# Reading the interface between a minibinder and Prp

A glutamate stands out in the binding site on Prp, the ribosomal-processing cysteine protease of Bacillota: it places a negative charge beside a helical surface rich in alanine, glycine and leucine. A helical minibinder of 76 residues is set against that surface. All structures here are predictions, and every gain or loss in binding is a computer's estimate from the modelled interface, not a measurement.

Target sequence: MIRTVFWQDAKDPSRLVGFDVKGHADFGEAGHDLLCAAVSGIVTAALNTFQEATDFGDRVQIRCNEGDVSLRVEQSLETVQQTVCQTLLLGLQINMEQLEKKYPDHIGVEYRRSL

Starting binder: MSSEIAKIFEDTFEILKKLIKKTKNKEAKRTLLNYARNFVDELDKLKEEDDDDDEEFLFLFGKLRSELEELIDESS

In silico complex, binder last:
Amino acid sequence: MIRTVFWQDAKDPSRLVGFDVKGHADFGEAGHDLLCAAVSGIVTAALNTFQEATDFGDRVQIRCNEGDVSLRVEQSLETVQQTVCQTLLLGLQINMEQLEKKYPDHIGVEYRRSL
Amino acid sequence: MSSEIAKIFEDTFEILKKLIKKTKNKEAKRTLLNYARNFVDELDKLKEEDDDDDEEFLFLFGKLRSELEELIDESS
């Protein structure tokens, strides 16, 4: 199962401040390899767009390990950076939610408040 | 490539297209267009890793690339 967590701002849950995608470790079930490739493509496209869009510096931390991708907004963003970041996080959220609706046994989407 | 994967990519692109058309902020719209382009590029990488030239996958890739170009032109 691929699990995605979107981190919501502590005071404003409509504002996203990060995500985690995990679950590559147990891919090997029938049909899961194809779905994993699609999710990986969606997430990789989002990360590439983050890197192309603007220099976030230390304000956004991205970690990519085998089977584990995470992004965190750790400091306040400037106005253009905030627009780009929210646009990409919301786009990713909507895509992952649609995949969860179609493949509920393979994809889980959760929301948690940041501390 | 199975029709299930093709459907995932088509649905994903359709979501992005709808978001782009609804988005008025120029920076947000440009960001979504770049995301859509990077998504279509990831499709091309999946094709390169598959030894089979699946005609359905090639058709899907060409269709999505053409729709992306139209969307970029309409958003200029």
């Amino acid at each position: 199962m691929i699990r995605t967590v979107f981190w919501q701002d502590a005071k404003d849950p409509s504002r996203l401040v990060g995500f985690d995608v995990k679950g590559h470790a147990d891919f090997g079930e029938a049909g899961h390899d194809l779905l994993c490739a699609a999710v990986s493509g969606i997430v990789t496209a989002a990360l590439n767009t983050f890197q192309e869009a603007t220099d976030f510096g230390d304000r956004v931390q991205i970690r990519c390990n085998e089977g584990d991708v995470s992004l965190r907004v750790e400091q306040s963003l400037e106005t253009v950076q905030q627009t780009v970041c929210q646009t990409l996080l919301l786009g990713l959220q909507i895509n992952m939610e649609q995949l969860e609706k179609k493949y509920p046994d393979h994809i889980g989407v959760e929301y948690r408040r940041s501390l | 490539m199975s029709s299930e994967i093709a459907k995932i990519f088509e649905d994903t692109f359709e979501i992005l297209k709808k978001l782009i058309k609804k988005t008025k902020n120029k920076e947000a719209k440009r960001t979504l267009l770049n995301y859509a382009r990077n998504f279509v590029d990831e499709l091309d990488k999946l094709k390169e890793e598959d030894d089979d030239d699946d005609e359905e996958f090639l058709f899907l890739f060409g269709k999505l690339r053409s729709e992306l170009e139209e969307l970029i032109d309409e958003s200029s």

Each design is compared with the parent sequence, the best one up to that point, and its changes are kept only if it replaces that parent. Changed residues are always the binder's, and the residues they touch are Prp's.

## Helix 2 and its neighbours

Phe9 in helix 1 rests on Prp's Ala38, and Glu27 in helix 2 lies against Val80 and Val84. What happens with tryptophan in place of Phe9 and lysine in place of Glu27?

Result: The design underperforms in silico. Tryptophan keeps the Ala38 contact, while lysine reaches only Val80. Extra bulk or the reversed charge could be responsible.

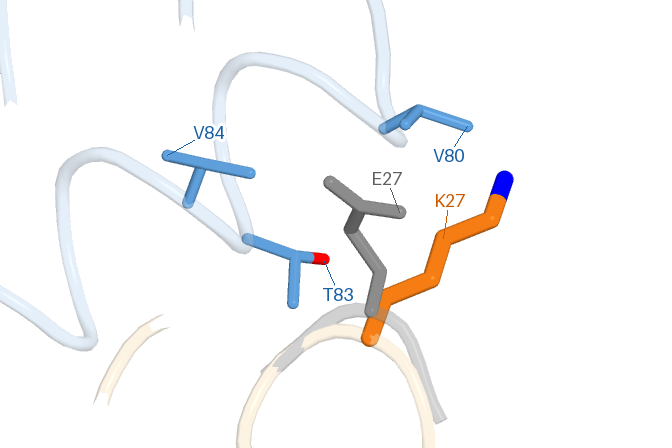
Lysine in place of Glu27 near Val80 and Val84, with the old side chain gray, the new one orange and the target's residues blue. Dashes in these pictures mark polar contacts in a single prediction; some don't hold up in repeat predictions, and the text doesn't count them.

Tyr35 nestles among Prp's Ala45, Ala46, Leu88 and Gly91 and hydrogen-bonds to Asn95 and the Ile42 backbone. Arg37 forms a salt bridge with Glu52, the site's conspicuous glutamate. How does the binder fare with arginine in place of Tyr35 and glutamine in place of Arg37?

Result: It underperforms badly in silico, and no reliable binding arrangement emerges. Putting a charge in a nonpolar hollow and removing a salt bridge are both plausible causes.

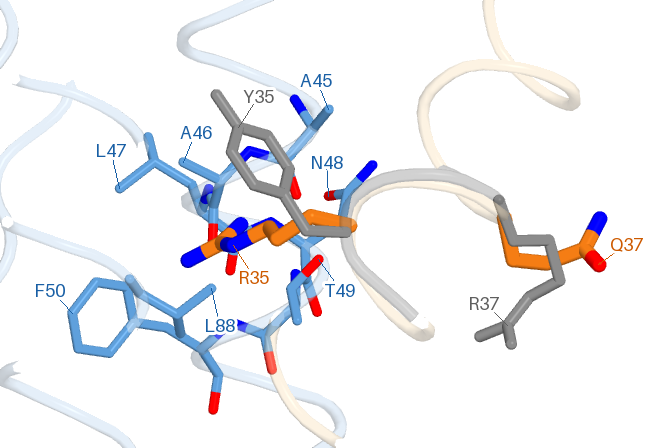
Arginine in place of Tyr35 and glutamine in place of Arg37, laid onto the parent's pose near Ala45, Ala46, Thr49 and Leu88.

Glu42 lies across Prp's Gly41 and Thr44. What does arginine in place of Glu42 do?

Result: The change is expected to hurt greatly. Only the Gly41 contact remains, suggesting that a long, positive side chain fits this shallow patch poorly.

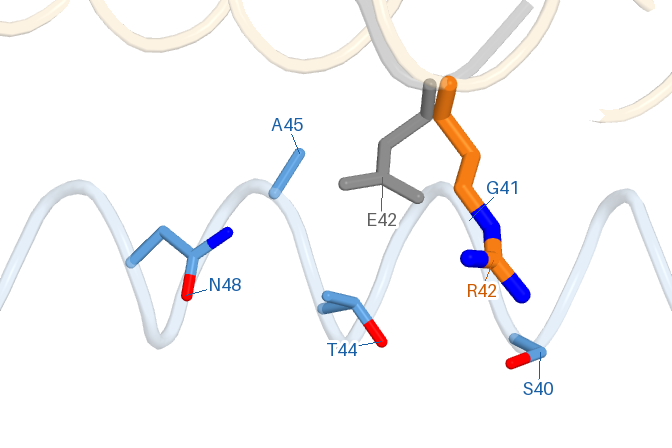
Arginine in place of Glu42, beside Gly41 and Thr44.

Leu19 in helix 1 touches Prp's Ile94, and Ala28 in helix 2 touches Thr87. What follows from tyrosine in place of Leu19 and leucine in place of Ala28?

Result: The pair underperforms by a wide margin in silico, leaving the binder's placement uncertain. Both side chains grow, so either might crowd the interface.

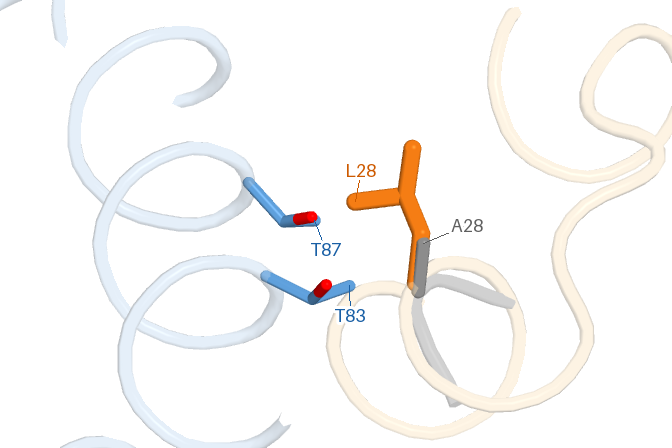
Leucine in place of Ala28, laid onto the parent's pose near Thr83 and Thr87.

Asn38 rests on Prp's Ala45 and hydrogen-bonds to Thr49 and Glu52. What is the effect of isoleucine in place of Asn38?

Result: This is expected to hurt severely, and the complex cannot be modelled with confidence. Isoleucine's side chain makes no hydrogen bonds, so it probably leaves those polar groups without a partner.

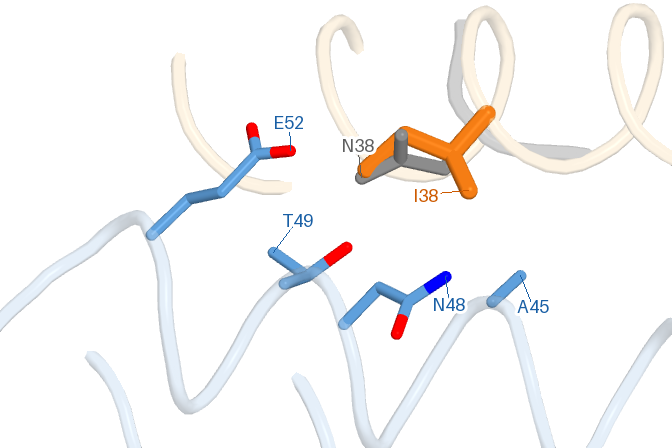
Isoleucine in place of Asn38, near Ala45, Thr49 and Glu52.

Ala28 meets Prp's Thr87, while Glu42 meets Gly41 and Thr44. What about isoleucine in place of Ala28 with lysine in place of Glu42?

Result: In silico the design heavily underperforms, with no dependable pose. It echoes the earlier bulk at position 28 and positive charge at 42, and the blame cannot be divided.

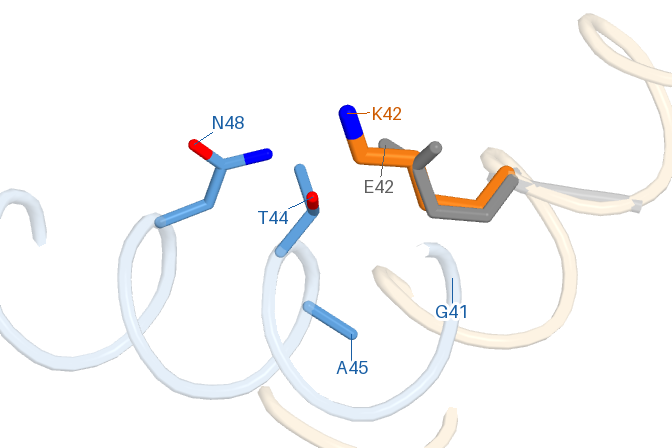
Lysine in place of Glu42, laid onto the parent's pose near Gly41 and Thr44.

Glu10 in helix 1 has no lasting contact with Prp. What comes of phenylalanine in place of Glu10?

Result: Predicted binding is essentially unchanged, and the parent stays. The binder's Met1 picks up Prp's Leu34, but the new ring finds no steady partner, presumably because it lies away from the target.

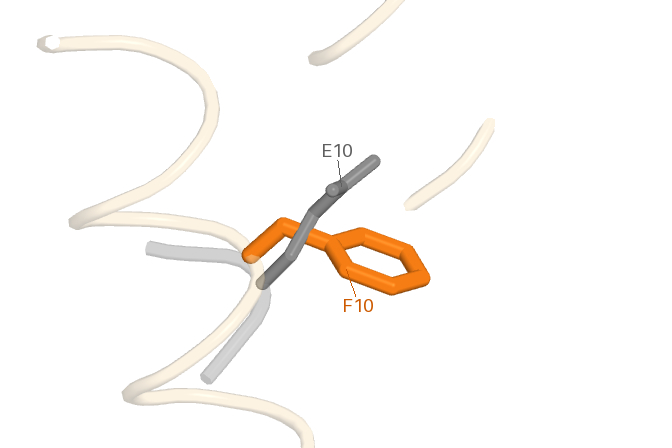
Phenylalanine in place of Glu10, with no target residue near enough to draw.

## The patch around Prp's Thr87 and Gly91

Thr31 in helix 2 sits against Prp's Thr87 and Leu88. How does isoleucine in place of Thr31 compare?

Result: It underperforms in silico. Isoleucine adds Val84, but the binder's Glu27 loses Val80 and its Ala28 loses Thr87. The larger side chain may prop its neighbours away from the surface.

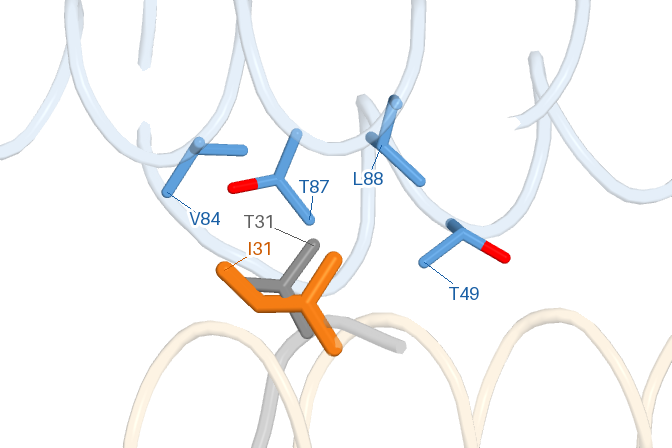
Isoleucine in place of Thr31, among Val84, Thr87 and Leu88.

Leu19 touches Prp's Ile94, and Tyr35 fills its hollow while bonding to Ile42 and Asn95. What happens with alanine in place of Leu19 and phenylalanine in place of Tyr35?

Result: Together they are expected to hurt. Phenylalanine preserves the packing but lacks the hydrogen-bonding hydroxyl, and alanine no longer reaches Ile94. Either loss could outweigh a new contact between the binder's Met1 and Prp's Leu34.

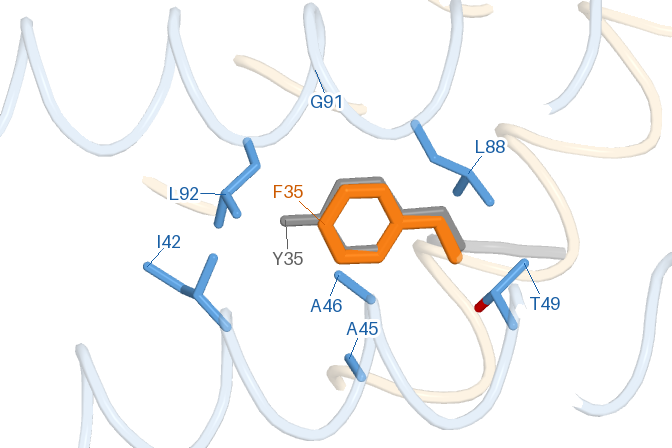
Phenylalanine in place of Tyr35, among Ile42, Ala45, Ala46, Leu88 and Gly91.

Ala28 presents just a methyl group to Prp's Thr87. What does threonine in place of Ala28 do on its own?

Result: The design sharply underperforms in silico. Thr87 is still touched, so the contacts do not explain the drop. Since leucine and isoleucine also appeared in poor designs, space here is probably tight.

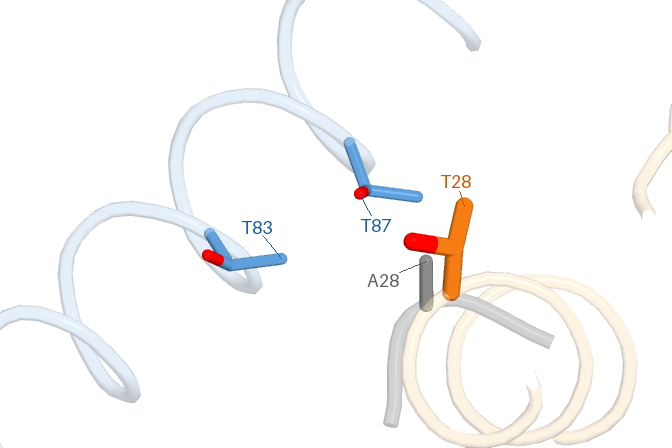
Threonine in place of Ala28, beside Thr83 and Thr87.

Glu4 in helix 1 grazes Prp's Tyr103, and Leu32 in helix 2 leans on Thr87. What follows from aspartate in place of Glu4 and arginine in place of Leu32?

Result: The combination is expected to hurt a great deal, and no trustworthy pose is found. Charging a nonpolar packing position seems the likelier cause, though neither change is tested alone.

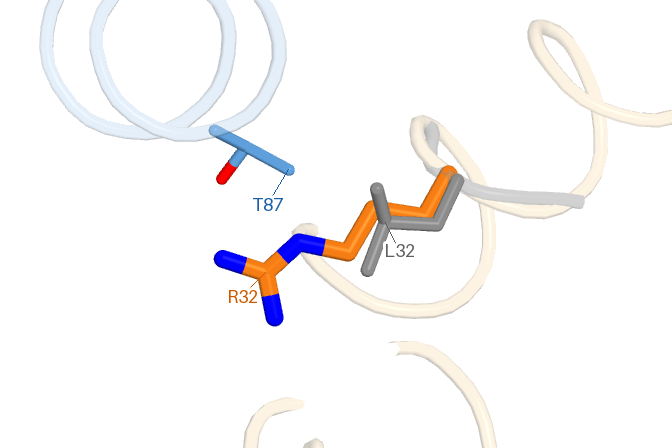
Arginine in place of Leu32, laid onto the parent's pose near Thr87.

## Helix 1 along Prp's Ile94

Ile15 lies against Prp's Ile94 and Gln98. What is the effect of leucine in place of Ile15?

Result: The design is about level with the parent sequence in silico and is not kept. Leucine, similar in size and character, makes the same contacts, although the binder's Leu19 slips off Ile94.

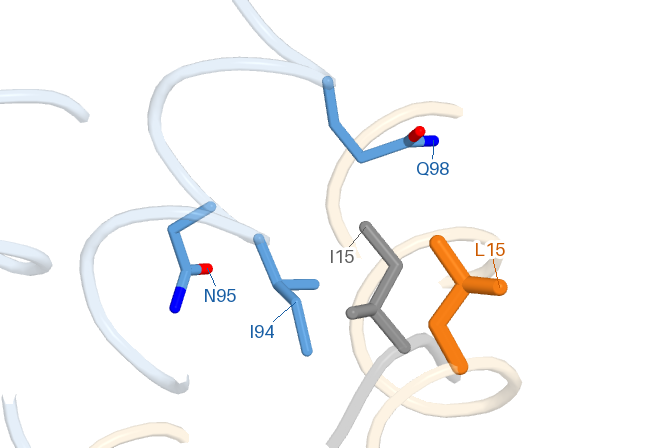
Leucine in place of Ile15, near Ile94 and Gln98.

Asp11 forms a salt bridge with Prp's Lys102. How does the binder fare with tyrosine in place of Asp11?

Result: It outperforms in silico and becomes the parent sequence. Tyrosine settles on Ile94 and Gln98, and the pose shifts. The binder's Met1 now touches Tyr103, with a backbone hydrogen bond, and its Ile5 reaches Leu35. Meanwhile its Ile8, Ile15 and Leu19 lose Tyr103, Gln98 and Ile94, respectively. The ring's packing and the new seating apparently repay the lost salt bridge.

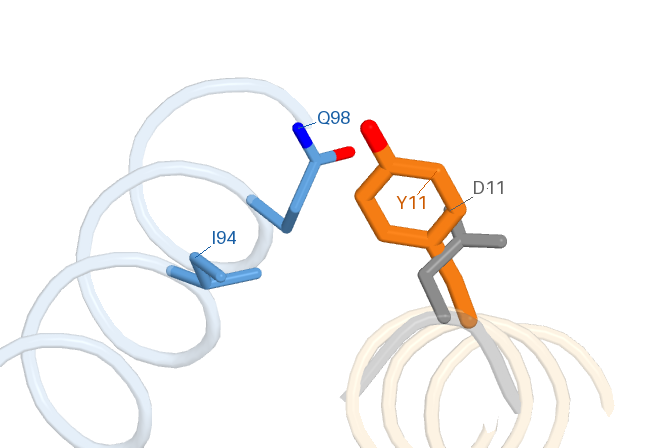
Tyrosine in place of Asp11 beside Ile94 and Gln98, with the old binder laid onto the new pose.

In this parent, Leu16 just brushes Prp's Thr87 and Gly91. What comes of isoleucine in place of Leu16?

Result: The change is expected to hurt. Isoleucine holds no steady contact with Prp, and branching nearer the backbone may shorten its reach or disturb the binder's own packing.

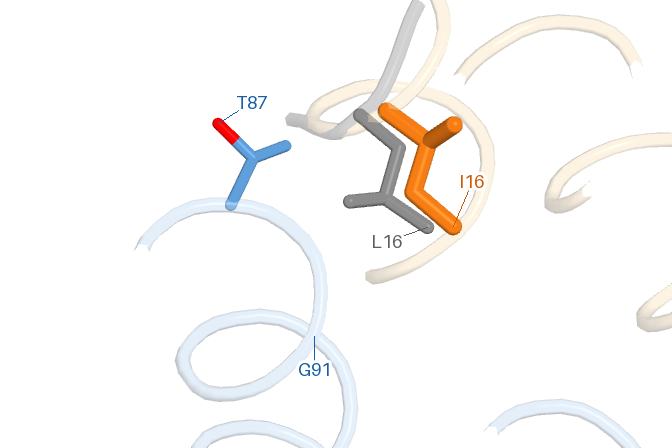
Isoleucine in place of Leu16, near Thr87 and Gly91.

## The ends of helix 2 and the face of helix 1

Glu42 now spans Prp's Gly41, Thr44 and Ala45. What does glutamine in place of Glu42 do?

Result: The design underperforms in silico. Ala45 is lost and the pose moves, costing the binder's Met1 its hold on Tyr103 and its Ile5 the Leu35 contact. Its Ile8 regains Tyr103, Ile15 regains Gln98, and Tyr11 hydrogen-bonds to Gln98. With arginine and lysine also in poorer designs, the negative charge seems to matter, though no salt bridge explains why.

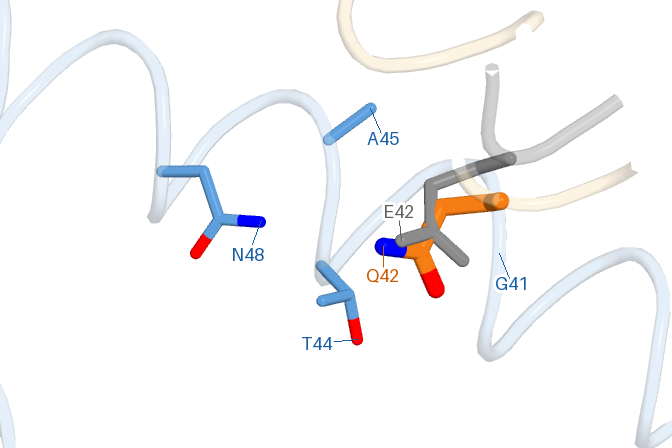
Glutamine in place of Glu42, near Gly41, Thr44 and Ala45.

Leu46 fits against Prp's Leu34, Ala37 and Ala38. How does isoleucine in place of Leu46 compare?

Result: It is expected to hurt substantially. Isoleucine misses Leu34, the binder's Tyr11 leaves Ile94, and its Asn34 loses a hydrogen bond to Glu52. Leucine's shape probably helps seat the whole binder.

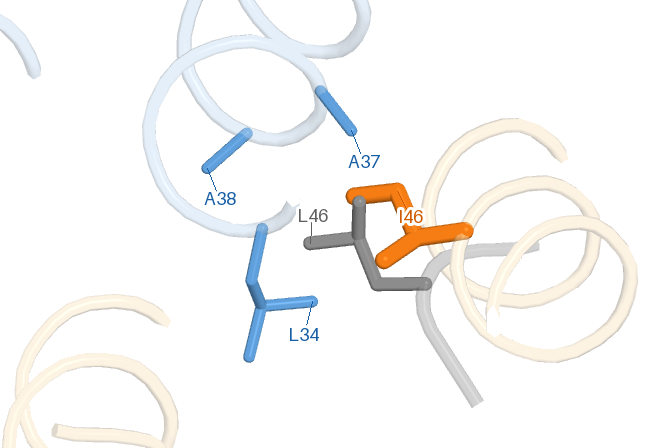
Isoleucine in place of Leu46, against Leu34, Ala37 and Ala38.

Glu27 now lies near Prp's Asp55, which shares its negative charge. What happens with aspartate in place of Glu27?

Result: The design underperforms markedly in silico, and its position on Prp becomes uncertain. The shorter side chain keeps the charge, perhaps with less freedom to turn away, but the cause is unclear.

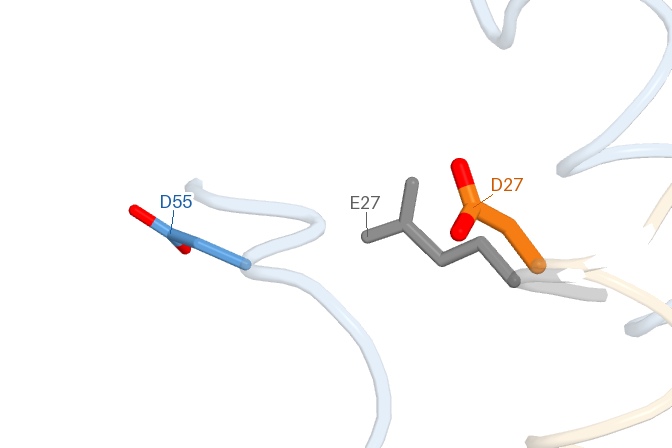
Aspartate in place of Glu27, near Asp55.

Leu46 covers Prp's Leu34, Ala37 and Ala38, while Glu49 skims His32, Leu34 and Ala37. What about isoleucine in place of Leu46 together with leucine in place of Glu49?

Result: This is expected to hurt considerably. Leu49 only grazes Ala37, and the contacts lost with Ile46 alone vanish again, so that change may be enough to explain the drop.

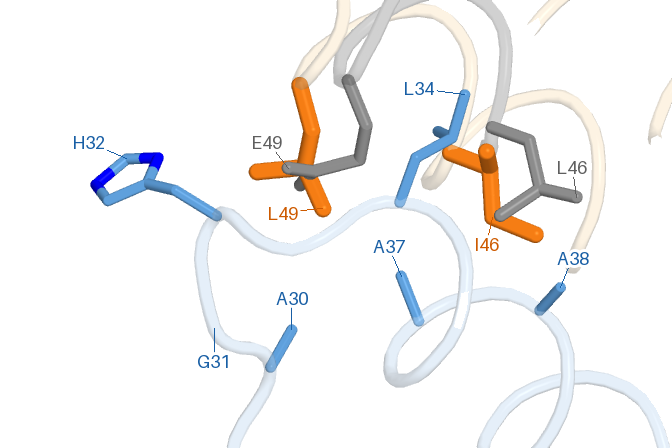
Isoleucine in place of Leu46 and leucine in place of Glu49, near His32, Leu34, Ala37 and Ala38.

In helix 1, Ser2 lightly touches Prp's Leu34, while Thr12 meets Gly91, Ile94 and Asn95 and hydrogen-bonds to the last. What follows from alanine in place of Ser2 and tryptophan in place of Thr12?

Result: The design outperforms in silico and becomes the parent sequence. Tryptophan gives up the hydrogen bond but extends the packing to Thr87 and Leu90. The binder's Met1 gains Leu34, while its Ile5 loses Tyr103 and its Ile15 loses Ile94. Gly91, having no side chain, plausibly leaves room for the broad ring. Ala2 still only skims Leu34, but the credit cannot be assigned to tryptophan alone.

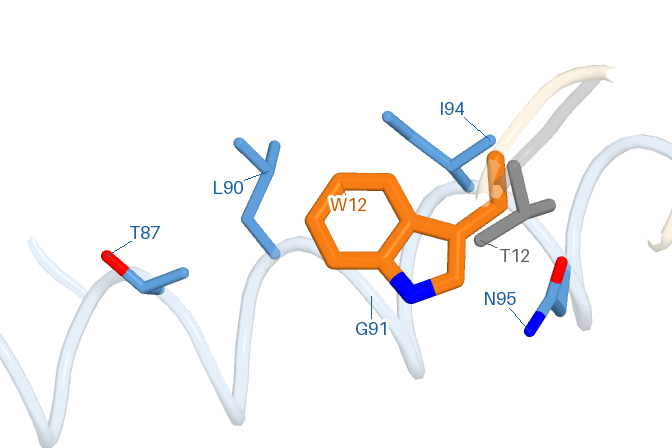
Tryptophan in place of Thr12, among Thr87, Leu90, Gly91, Ile94 and Asn95.

## The whole interface

The best design carries Ala2, Tyr11 and Trp12. It far outperforms the starting binder in silico, and its interface is predicted with confidence.

Final binder: MASEIAKIFEYWFEILKKLIKKTKNKEAKRTLLNYARNFVDELDKLKEEDDDDDEEFLFLFGKLRSELEELIDESS

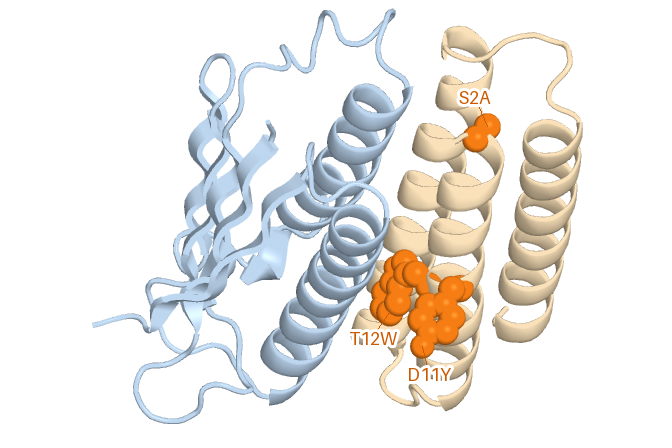
The final complex, with Prp pale blue, the binder pale orange and the side chains that differ from the start as orange spheres.

On helix 1, the predictions favor aromatic side chains along Prp's Gly91 to Gln98: tyrosine at binder position 11 and, with the caveat of its paired change, tryptophan at 12. On helix 2, they favor leucine at 46 against Prp's Leu34, glutamate at 42 over Gly41 and Thr44, and asparagine at 38 to hydrogen-bond with Thr49 and Glu52. The binder's Tyr35 and Leu32 supply nonpolar packing worth retaining, though each was changed only in combination.

The predictions argue against enlarging the binder's Ala28 or Thr31, at least in the starting pose, and against shortening Glu27, neutralizing or reversing the charge of Glu42, or using isoleucine at 16 or 46. Arginine at 32 or 35 is also suspect. Nonpolar bulk is expected to help only where Prp offers both room and a surface to cover.